Side-chain swaps in a minibinder against a nucleoid-associated protein

The surface covered by the binder was a mostly helical face of a Parcubacteria group nucleoid-associated protein, where nonpolar side chains lay among lysines, arginines and glutamines. All structures and effects on binding were computed, and none was measured.

Target sequence: MSVFSKLKQFKDLRDQGKKLQDSLAGESATVNSGGVTLTMDGNFKLTGVAIDEDLLSPNRKEKLQNAIKDAHDDAIKKMQRIMASKMQEMGGMESLFGKK

Starting binder, 71 residues: SNLAEMFNLIFFPDPSKDPKASVKAAKKGLEDFLKESDDEIAKALAKMFKEIAEFAEEILEEIEEEEEEEN

The binder's first helix and the following loop lay against target Leu13 to Gln21, Phe44 and Gln80. Its third helix ran from target Arg81, past Met83, Met87 and Phe97, to Phe10, Lys6 and Val3. Each variant was built on and compared with the template, the best design at that point.

1. The first variant combined F12T, A42L and L45M, and was predicted to hurt binding. In the binder's loop, Thr12 only grazed target Gln21, whereas phenylalanine had covered Gly17 and Gln21. In helix 3, Leu42 reached target Gln80 and Arg81, and Met45 added Met87. Losing the ring may have outweighed these gains, but the swaps were not separated.

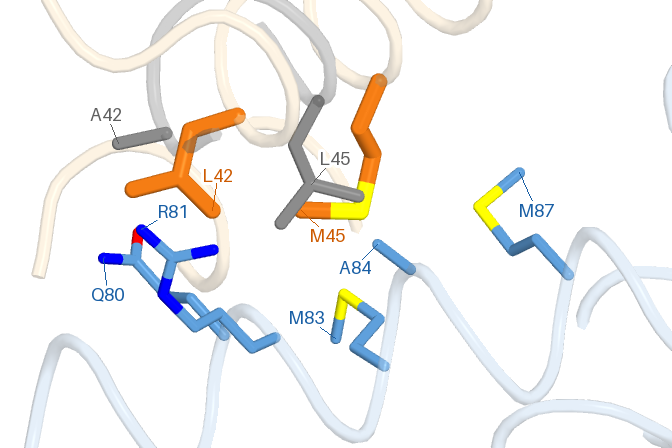
L45M and A42L near target Gln80, Arg81, Met83, Ala84 and Met87, with old side chains gray, new ones orange and target residues blue. The close-ups each come from a single predicted structure, whose polar contacts are dashed; only those that persist from model to model count as bonds in the text.

2. With M48Q and F55Y, both in helix 3, the predicted association improved. Binder Gln48 kept methionine's contacts with target Met87 and Met93, while Tyr55 stayed on Phe97 and also reached Leu13. Both swaps added polarity while preserving packing, though neither could be credited alone. This variant became the template.

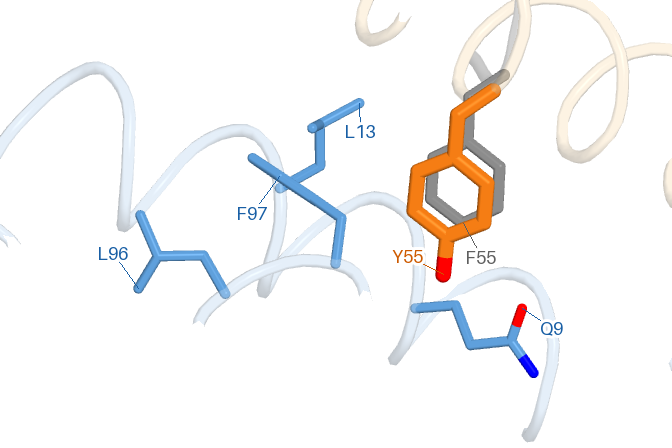
F55Y with target Gln9, Leu13, Leu96 and Phe97.

3. Together, D39N, E62K and E70Q were expected to disfavor complex formation. Two salt bridges disappeared, from binder Asp39 to target Arg81 and from binder Glu62 to target Lys6. Position 70 hardly met the target in either form. Removing negative charge opposite basic residues was the probable cause.

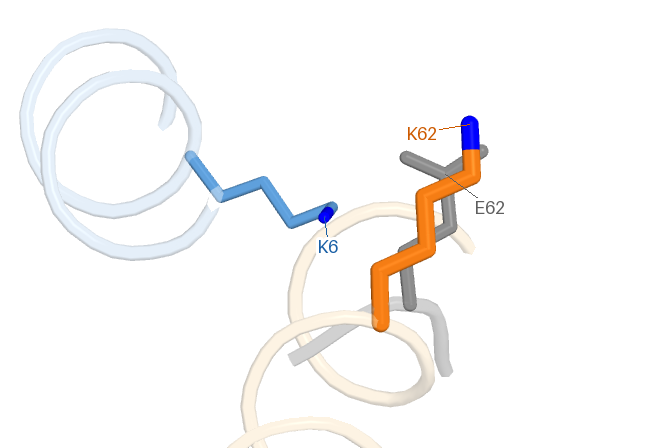
E62K with target Lys6.

4. The next variant carried D39Y alone, and was predicted to hurt binding severely. No reliable arrangement of the complex emerged, so its contacts could not be read. A bulky neutral ring in this binder loop could not have replaced aspartate's charge pairing with target Arg81.

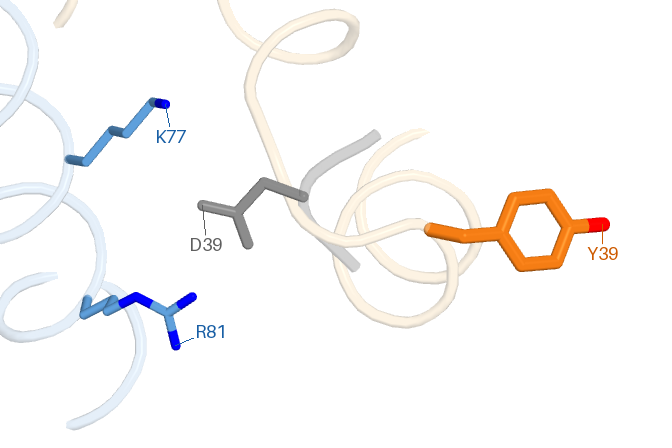
D39Y, overlaid on the template's pose, with target Lys77 and Arg81.

5. With I63M, the modelled association held about steady. Near the end of binder helix 3, methionine lay against target Lys6 and Leu7 just as isoleucine had, suggesting that either nonpolar chain served. The template was kept.

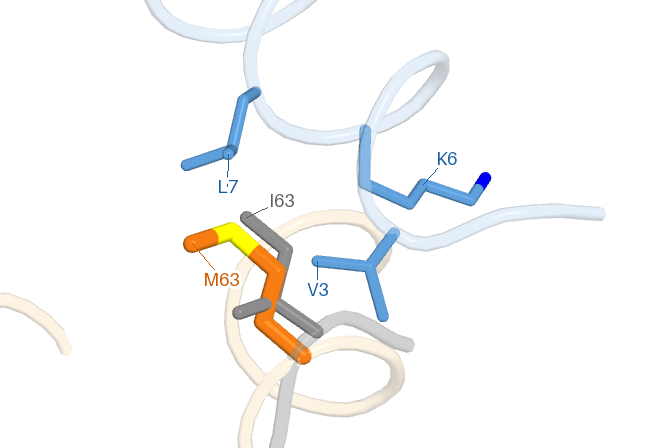
I63M with target Val3, Lys6 and Leu7.

6. N2L, I10W and F49M were expected to disfavor complex formation strongly, and the binder could not be placed with confidence. In the template, binder Asn2 had rested on target Ile76, Ile10 had brushed Arg14, and Phe49 had lain on Met83. Crowding by tryptophan or loss of the phenylalanine ring was plausible, but no contacts were available to decide.

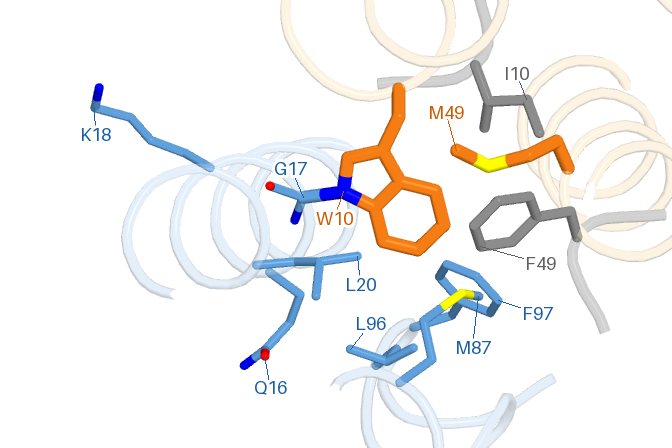
I10W and F49M with target residues including Gly17, Leu20, Met87 and Phe97.

7. This variant paired L3Q with E62Q, and was predicted to weaken binding. In binder helix 1, Gln3 hydrogen-bonded to target Gln80 but lost leucine's packing there. Binder Gln62 traded the salt bridge with target Lys6 for a hydrogen bond, and the Asp39 bridge to target Arg81 also lapsed. Neutral hydrogen bonds were apparently poor compensation.

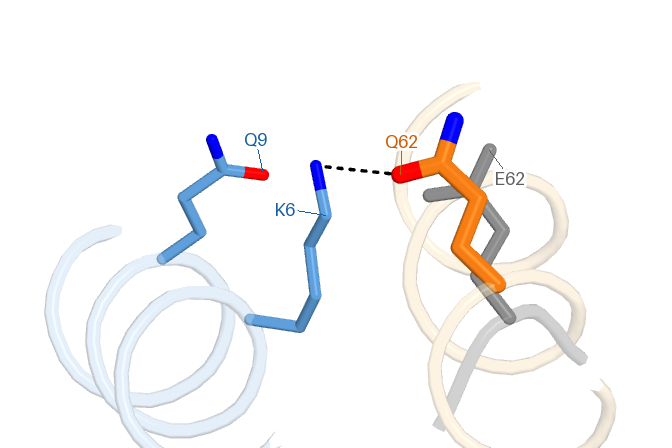
E62Q with target Lys6 and Gln9.

8. With A42L alone, the computed association improved. Alanine had scarcely reached target Gln80, whereas leucine packed against both Gln80 and Arg81, presumably along their nonpolar stems. This suggested that the setback in variant 1 had come from F12T or L45M. Leu42 was carried into the template.

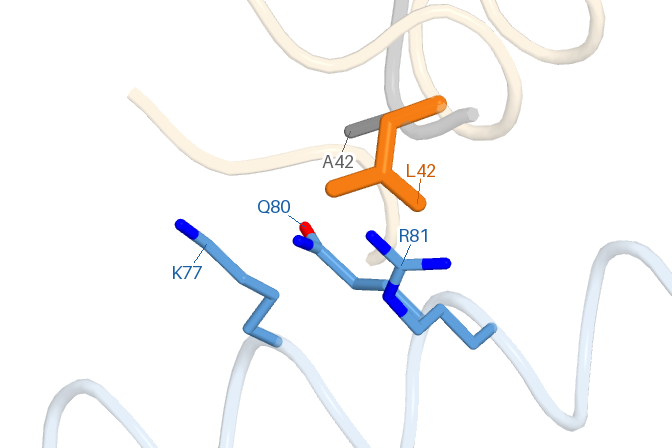
A42L with target Lys77, Gln80 and Arg81.

9. D39W was expected to disfavor complex formation strongly. The binder's tryptophan lay against target Lys77 and Arg81, but the salt bridge was gone. As with tyrosine and asparagine here, the result suggested that Arg81 needed a negative partner, for which added surface was no substitute.

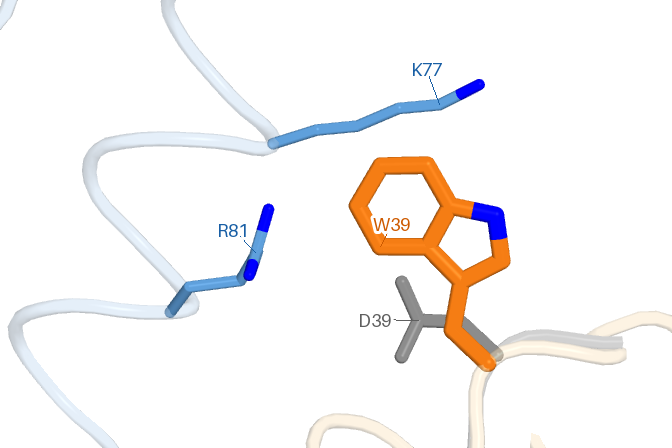
D39W with target Lys77 and Arg81.

10. The swaps F12W, P19A and L60Q came together, and were predicted to hurt binding. Binder Trp12 kept target Gly17 and Lys18 but lost Gln21. Ala19, in helix 2, gave up proline's faint contact with target Arg14, and Gln60 put a polar amide against target Phe10 in place of leucine. Any of these might have contributed.

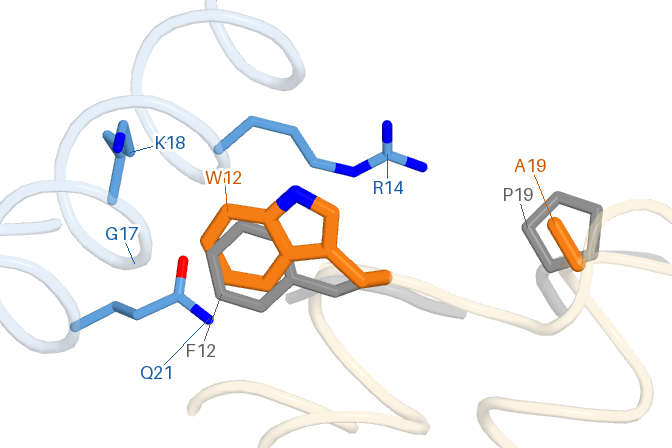
F12W and P19A with target Arg14, Gly17, Lys18 and Gln21.

11. With F7H, E54Y and I63Y, the predicted association deteriorated sharply. In binder helix 1, Phe7 had packed against target Gly17, Leu20, Gln21 and Met83. Histidine hydrogen-bonded to the Gly17 backbone but packed only on Leu20 and Met83. Binder Tyr63 shifted from target Lys6 toward Val3, and position 54 made no lasting contact. Poorer packing at position 7 was one possible cause.

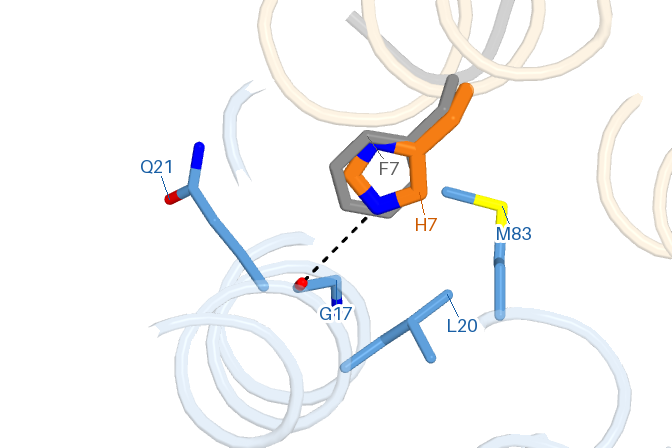
F7H with target Gly17, Leu20, Gln21 and Met83.

12. F7Y alone was expected to disfavor complex formation. The binder's tyrosine hydrogen-bonded to the backbone of target Gly17 and Gln21, but no longer packed against them, keeping only Leu20 and Met83. The site appeared to prefer a wholly nonpolar ring, even over new hydrogen bonds.

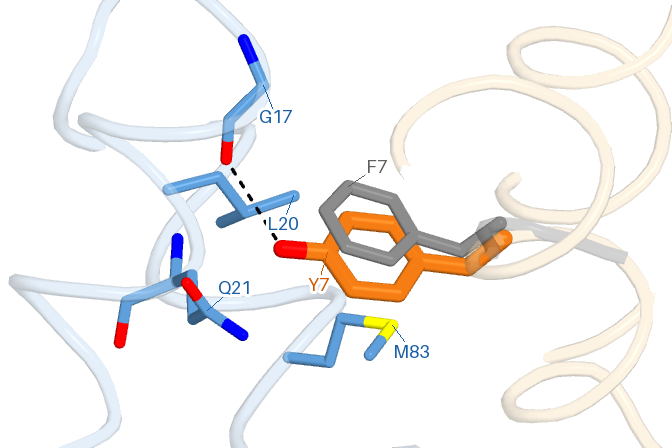
F7Y with target Gly17, Leu20, Gln21 and Met83.

13. The next variant brought A4K, L30V and Q48R, and was predicted to help binding. In binder helix 1, Lys4 added target Asn43 to alanine's contact with Phe44. Arg48 left target Met87, packed on Phe97 and hydrogen-bonded to the Gly92 backbone. Position 30, in helix 2, had no stable target contact. The longer reach of lysine and arginine may have helped, though no swap was isolated. All three entered the template.

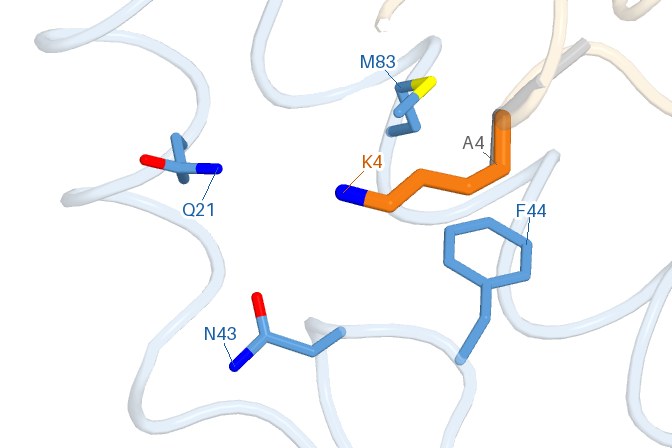
A4K with target Gln21, Asn43, Phe44 and Met83.

14. With F7Y and F12V, the modelled association deteriorated greatly. Binder Tyr7 again made its backbone hydrogen bonds, this time losing target Met83. Val12 only skimmed target Gln21, where phenylalanine had spanned Gly17, Lys18 and Gln21. The drop exceeded that for F7Y on the earlier template, hinting at an added cost from shrinking position 12.

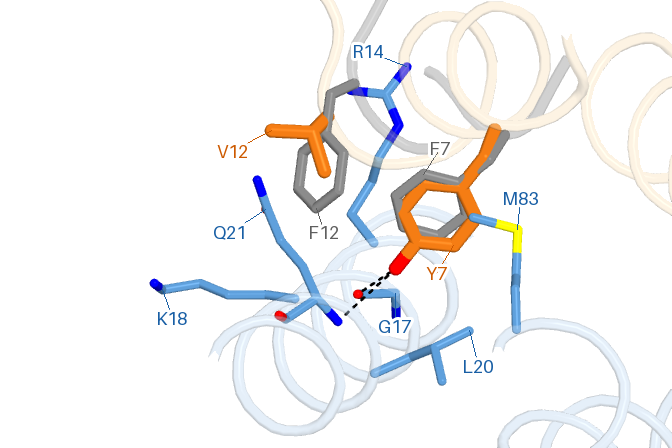
F7Y and F12V with target Gly17, Lys18, Leu20, Gln21 and Met83.

15. F12L, E51Q and Y55K were expected to disfavor complex formation strongly. Binder Leu12 lost target Gly17, and Gln51 lost a marginal contact with Phe97. Lys55 merely brushed target Gln9, whereas tyrosine had packed on Leu96 and Phe97 and hydrogen-bonded to the Leu96 backbone. Removing two interface rings probably explained the result, in unknown shares.

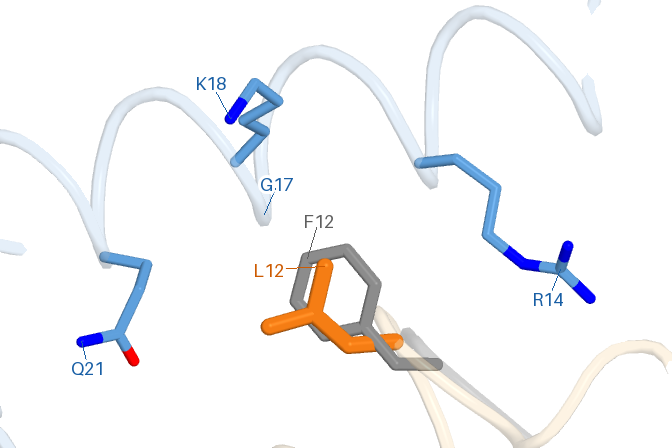
F12L with target Arg14, Gly17, Lys18 and Gln21.

16. This variant joined F7L with I63V, and was predicted to hurt binding badly. Binder Leu7 kept target Leu20 and Met83 but no longer reached Gly17 or Gln21, while Val63 touched target Leu7 instead of Lys6. Nonpolar character alone may not have sufficed at position 7, although the shorter side chain at 63 could have contributed.

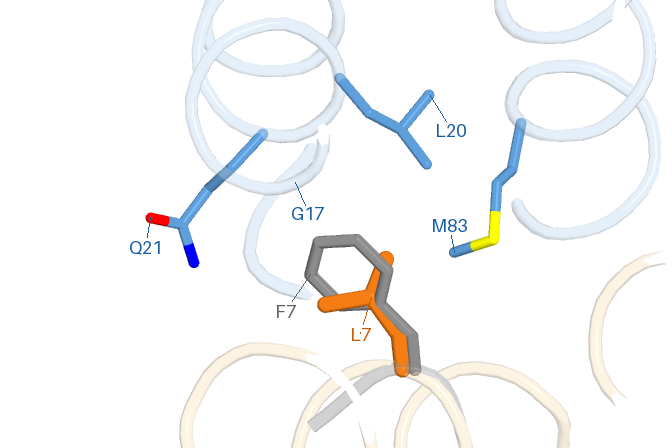
F7L with target Gly17, Leu20, Gln21 and Met83.

17. With L45Y and E66Y, the computed association deteriorated steeply. Binder Leu45 had nestled among target Met83, Ala84 and Met87. Tyrosine kept only Ala84 and hydrogen-bonded to Gln88, and nearby binder Arg48 lost its hold on target Gly92 and Phe97. Binder Tyr66 still touched target Val3 but lost the hydrogen bond to its backbone. The ring at 45 may have been too large for its site.

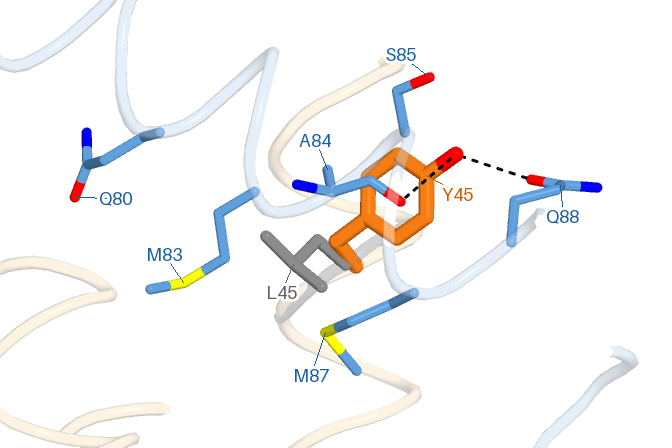
L45Y with target Met83, Ala84, Met87 and Gln88.

18. E66A was expected to leave complex formation essentially unaffected, and the template was kept. At the end of binder helix 3, alanine still touched target Val3 without glutamate's backbone hydrogen bond. That bond thus seemed dispensable, pointing to L45Y as the likelier liability in variant 17.

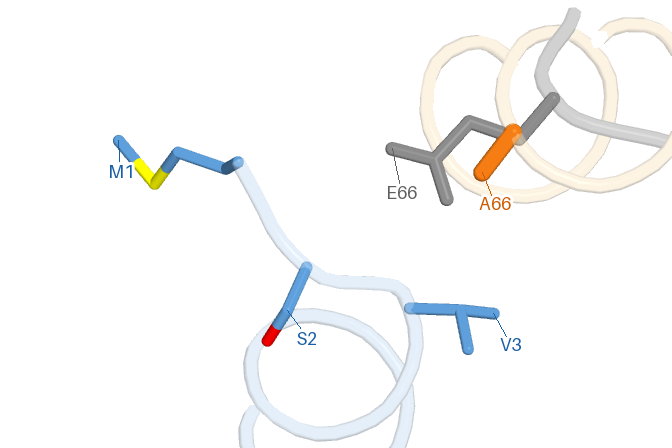
E66A with target Met1, Ser2 and Val3.

The best design overall was variant 13, which differed from the start by A4K, L30V, A42L, M48R and F55Y. Its interface was modelled with confidence, and its predicted binding was far better than that of the starting binder.

Final sequence: SNLKEMFNLIFFPDPSKDPKASVKAAKKGVEDFLKESDDEILKALAKRFKEIAEYAEEILEEIEEEEEEEN

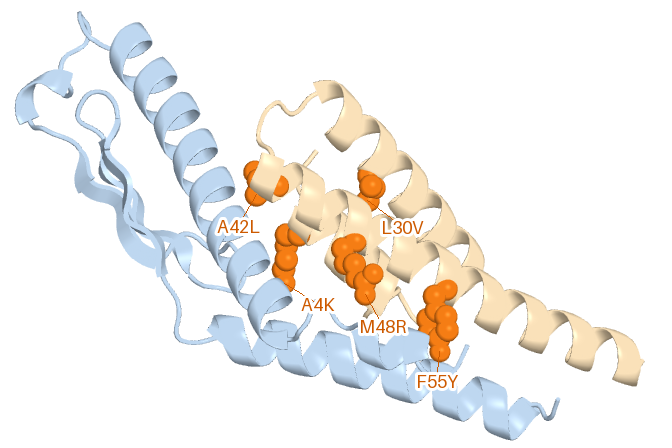
The final complex, with the target pale blue, the binder pale orange and side chains that differ from the start as orange spheres.

Overall, the predictions favored close nonpolar packing supported by acidic partners for the target's basic residues. Single swaps gave the clearest evidence, favoring binder Phe7 against target Gly17, Leu20, Gln21 and Met83, binder Asp39 opposite Arg81, and binder Leu42 along Gln80 and Arg81. Combined swaps suggested keeping binder Phe12 over target Gly17, Lys18 and Gln21, Leu45 between Met83 and Met87, Tyr55 on Leu96 and Phe97, and Glu62 opposite Lys6. They were also consistent with long basic side chains at binder positions 4 and 48. Position 63 tolerated methionine, and position 66 alanine. The predictions argued against removing either salt bridge, replacing the phenylalanines at 7 and 12, or giving up packing for a hydrogen bond.